Side-chain replacements in a minibinder against a bacterial DUF3303 protein

The surface this binder covers on the bacterial DUF3303 domain-containing protein is made of two helical stretches and a loop. It mixes glycines and alanines with aromatic side chains, several glutamates and a lysine. The 91-residue minibinder meets it with a set of strands and a connecting loop.

Target sequence: MQTYIVHWQFPDQESHMQGAEAFAGFVEGGCEGDEFDGFKVLNRVVNPEGANGWAIVESSNHQNIWKWSSIWVDNFGVEIEVTPVLTDKEFLSVHKEIAAASN

Starting binder: MRRRSGERLKIDINLEDAEGGVYAIPYTIDENLKFIVVLRRLGERYSLFLFSFLKNGFLISIKLVFINDPDELEDAIEEIEEEADEVIEKN

The structures are predicted, and every binding outcome is computed from them rather than measured.

Binding-wise, the F53L+F58I variant is predicted to be improved. On the binder's third strand, L53 keeps the phenylalanine's contact with target E32 but gives up G33. In the binder's loop, F58 touches only target K67, whereas I58 also reaches target F36. That added hydrophobic contact may help, but neither replacement is tested alone. Both are carried forward.

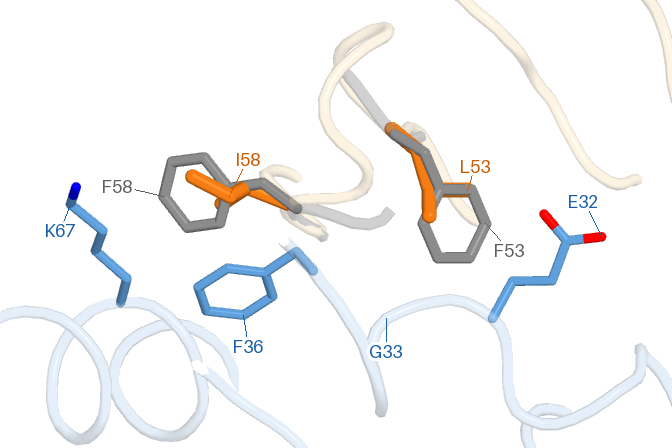
F53L+F58I, with old side chains in gray, new ones in orange, and target E32, G33, F36 and K67 in blue. Here and below, any dashes link polar atoms that lie close in one sampled model; the discussion ignores those that don't recur across predictions.

For F51Y, the prediction is sharply reduced binding. F51, on the binder's third strand, lies against target G25 and F26, and with tyrosine the binder has no reliable placement. Glycine lets a ring come right up to the helix backbone, probably leaving neither room nor a partner for an added hydroxyl. F51 stays.

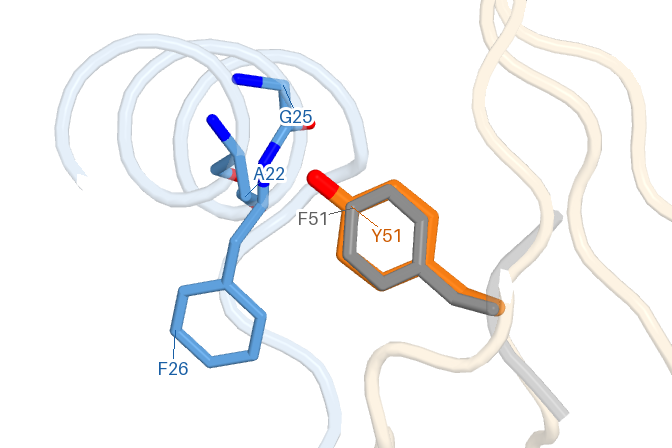
F51Y laid onto the earlier design's pose, with target A22, G25 and F26.

I36V is expected to bind more tightly than the best design so far. In that design, this second-strand isoleucine rests against target E32, while valine touches both E32 and G29. Losing one carbon while keeping the branching that suits a strand may let the sheet settle closer. V36 is kept.

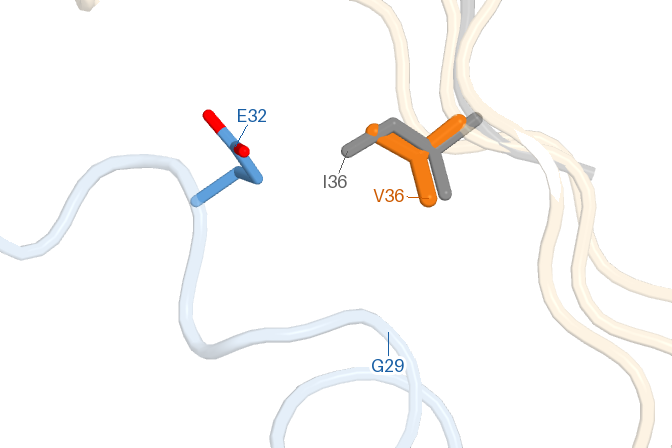
I36V beside target G29 and E32.

With R40S, computed binding is weakened. From the binder's second strand, R40 forms salt bridges with target E21 and E28 and lies against A24. Serine manages only a hydrogen bond to E28. Binder R45 picks up a salt bridge to target E21, while binder S47 loses its packing there. The rearrangement apparently cannot replace one long, positive side chain spanning both glutamates, and arginine stays.

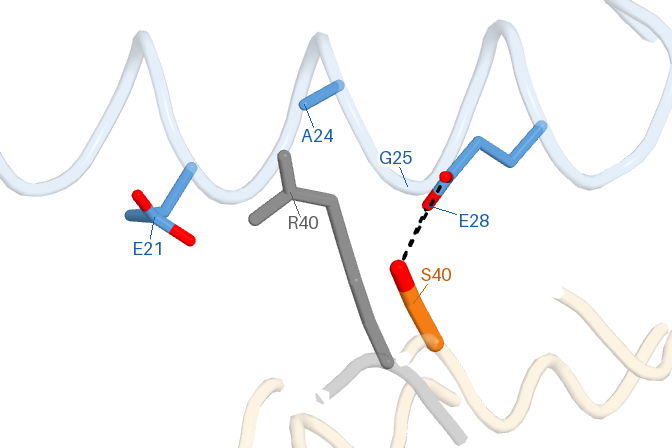
R40S with target E21, A24, G25 and E28.

According to the prediction, R40F+G57S binds far worse than the best design so far. No dependable complex emerges. Phenylalanine cannot make the arginine's salt bridges, and serine adds a side chain where the binder's loop glycine skims target G33, E35 and F36. Either could be responsible, and both are dropped.

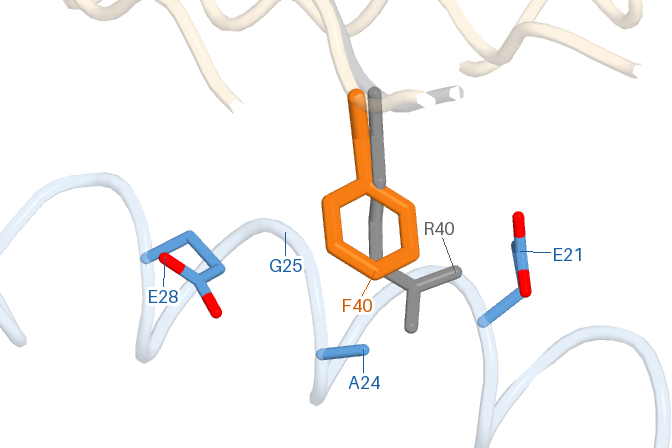
R40F with target E21, A24, G25 and E28.

Following R40N+L53K, the binder is predicted to hold the target much more weakly. Its placement is again uncertain. Asparagine lacks the charge and reach to bridge target E21 and E28, and lysine puts a charge where leucine lies against target E32. One might imagine a new salt bridge there, but the pair gives no evidence of one and is not kept.

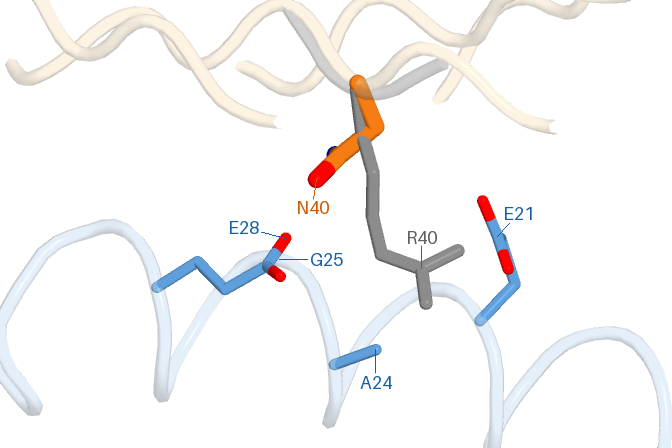
R40N laid onto the earlier design's pose, with target E21, A24, G25 and E28.

The I58Y variant is badly impaired in modelled binding. Isoleucine in the binder's loop touches target F36 and K67, while tyrosine retains only K67, as the original phenylalanine does. A compact aliphatic group seems to fit against target F36 better than a ring, and I58 stays.

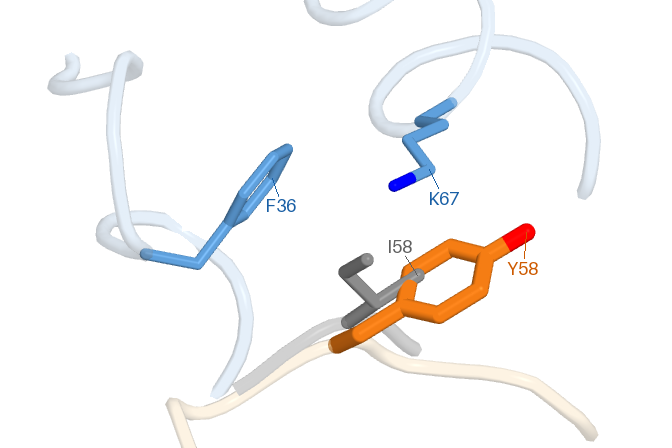
I58Y beside target F36 and K67.

For A24M+I58T, the computed result is a large reduction in binding. On the binder's first strand, methionine turns the alanine's glancing approach to target E28 and G29 into a proper contact with G29. Threonine, however, loses target K67 and only grazes F36. The smaller, more polar loop residue is a plausible cause, though the pair does not isolate it. Neither is kept.

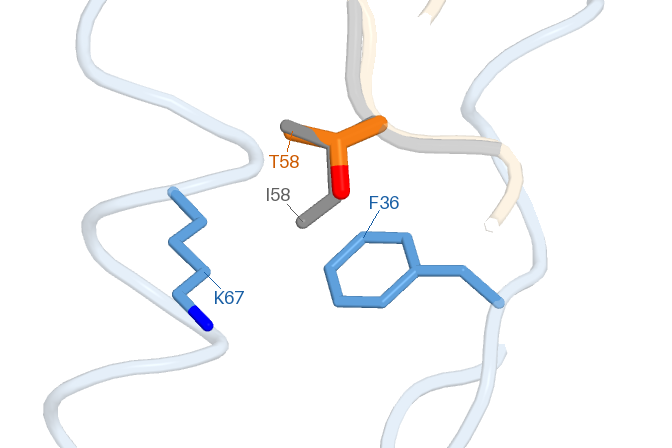
I58T beside target F36 and K67.

L64A is expected to be far looser than the best design so far. The leucine, on the binder's fourth strand, leans on target E21, and alanine leaves the complex poorly defined. Glutamate has a nonpolar stem below its charge, and covering it probably takes more than a methyl group. L64 stays.

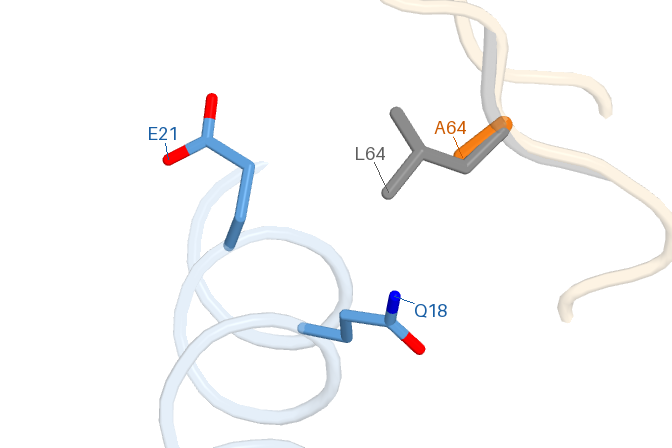
L64A laid onto the earlier design's pose, with target Q18 and E21.

With N56F, predicted binding is weakened. The asparagine in the binder's loop only brushes target F36 and D37, and phenylalanine finds no lasting partner. Such slight contacts explain little, though asparagine may better suit the loop's shape. It is retained.

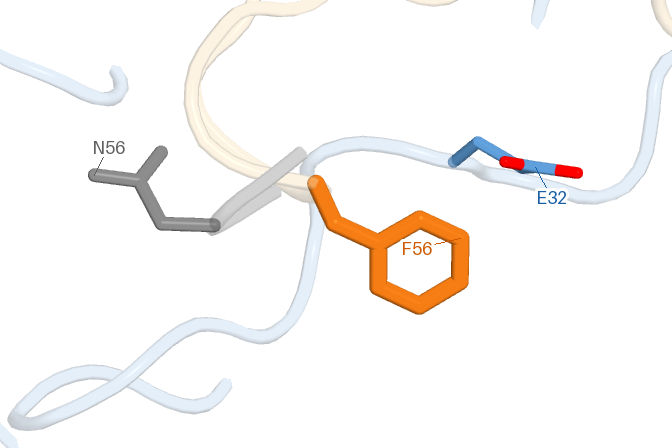
N56F with target E32.

The prediction has I58T+I62L binding far worse than the best design so far. On the binder's fourth strand, L62 keeps the isoleucine's contacts with target I71 and W72 and adds A22, N75 and F76, while T58 hardly reaches target F36 and K67. Both variants containing T58 fare badly, which casts suspicion on it without clearing L62. Both isoleucines stay.

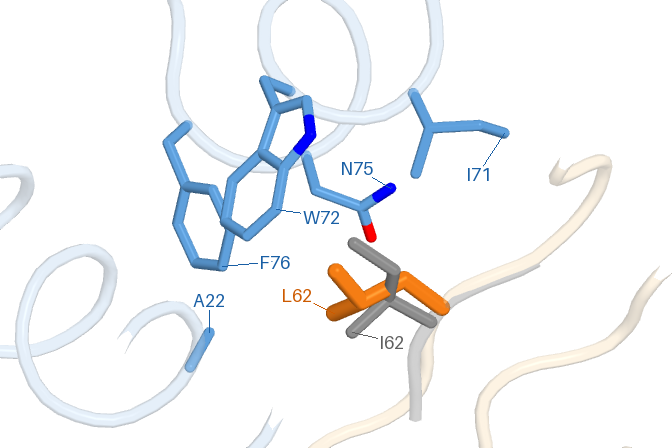
I62L among target A22, I71, W72, N75 and F76.

Following L59R, modelled binding is much weaker. L59 in the binder's loop nestles against target F26 and I71, and with arginine no trustworthy arrangement is found. Burying a charge on that hydrophobic patch is likely costly, so the leucine's nonpolar character seems to matter. L59 stays.

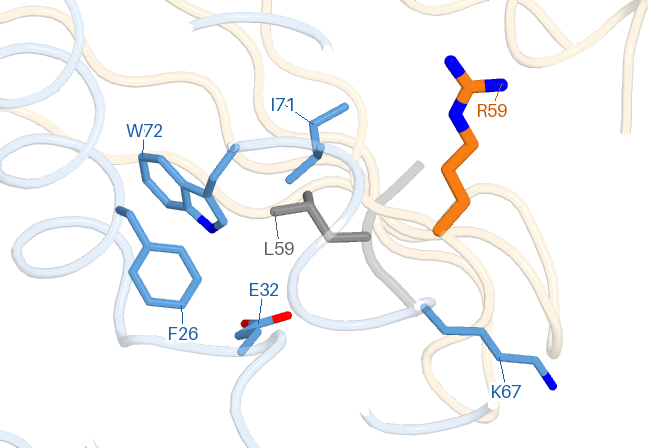
L59R with target F26, E32, K67, I71 and W72.

Predicted binding of the L59F variant is severely impaired. In place of the leucine's contacts with target F26 and I71, there is again no settled interface. Phenylalanine is nonpolar too, so the site appears to select for size and shape as well. Leucine is retained.

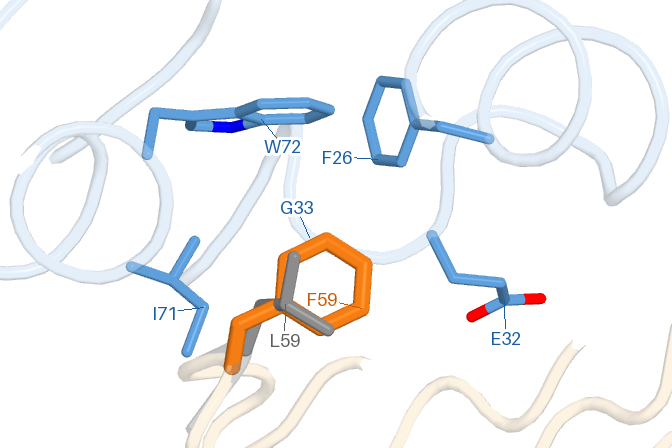
L59F with target F26, E32, G33, I71 and W72.

For F49I, the prediction is greatly enhanced binding. The phenylalanine on the binder's third strand lies across target E21, A22 and G25, which isoleucine only skims. The gains come elsewhere: binder V38 meets target G25, binder L42 meets target E21, and binder I62 reaches target F76. The ring may have been propping the sheet away from the helices, so that less bulk lets its neighbours close in. I49 is carried forward.

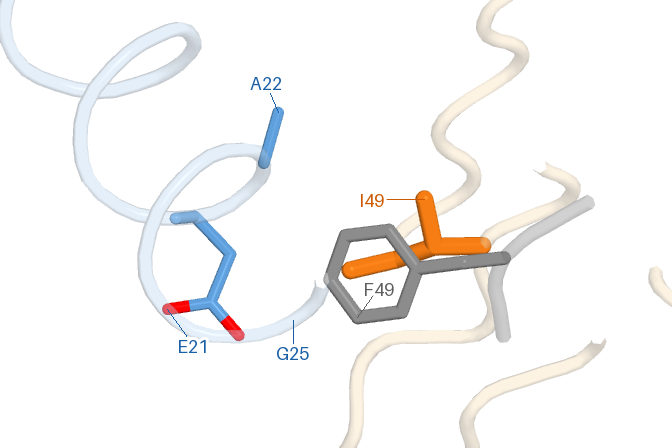
F49I beside target E21, A22 and G25.

L59F, now on the I49 background, is expected to be much looser than the best design so far. Here leucine touches target F26, I71 and W72. Phenylalanine keeps the first two but trades W72 for E32, and binder I62 loses target F76. This suggests that the ring disturbs the surrounding hydrophobic fit, and L59 stays.

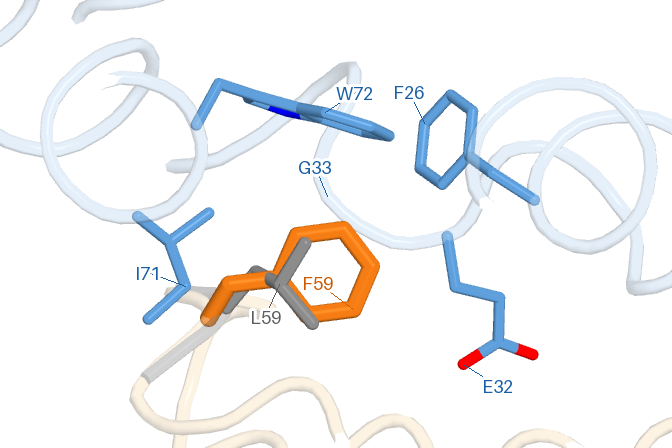
L59F with target F26, E32, G33, I71 and W72 around it.

Following S52A, the binder is predicted to bind about as strongly as before. Neither side chain makes a persistent target contact. Side chains alternate along a strand, so with binder F51 and L53 facing the target, this one presumably points away. S52 is left in place.

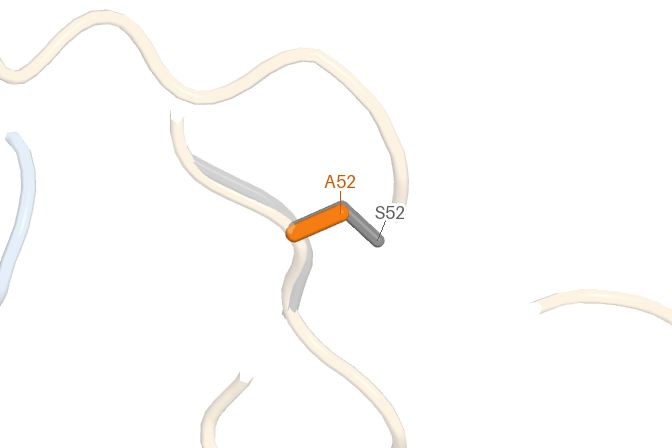
S52A, with no target residue close enough to be drawn.

The best design overall carries I36V+F49I+F53L+F58I. It is predicted to bind far better than the start, with a confidently modelled interface.

Final binder: MRRRSGERLKIDINLEDAEGGVYAIPYTIDENLKFVVVLRRLGERYSLILFSLLKNGILISIKLVFINDPDELEDAIEEIEEEADEVIEKN

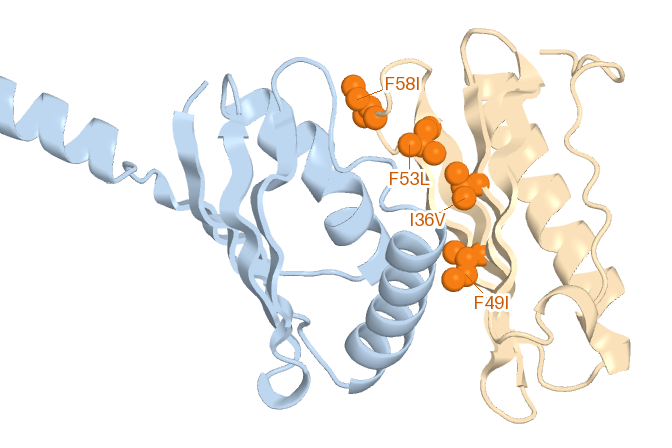
The final complex, with the target in pale blue, the binder in pale orange and side chains that differ from the start as orange spheres.

The predictions favor a fairly flat hydrophobic face over target A22, G25 and G29, with compact, branched side chains at binder positions 36 and 49 and phenylalanine rather than tyrosine at 51. Toward the target's larger hydrophobic residues they favor aliphatic partners: binder I58 against target F36 and K67, binder L59 against target F26, I71 and W72, and binder I62 against target I71, W72 and F76, although position 62 is never varied alone. Among the glutamates, they favor binder R40 bridging target E21 and E28, and binder L64 covering target Q18 and E21. Binder K34 and L53 meet target E32 in the final model, with their separate contributions untested.

The predictions argue against rings at binder positions 49, 56, 58 and 59, arginine at 59, trimming 64 to alanine, giving up the arginine at 40 and, less certainly, threonine at 58. Overall they favor side chains sized so that the whole face can seat, even when one residue touches less of the target as a result.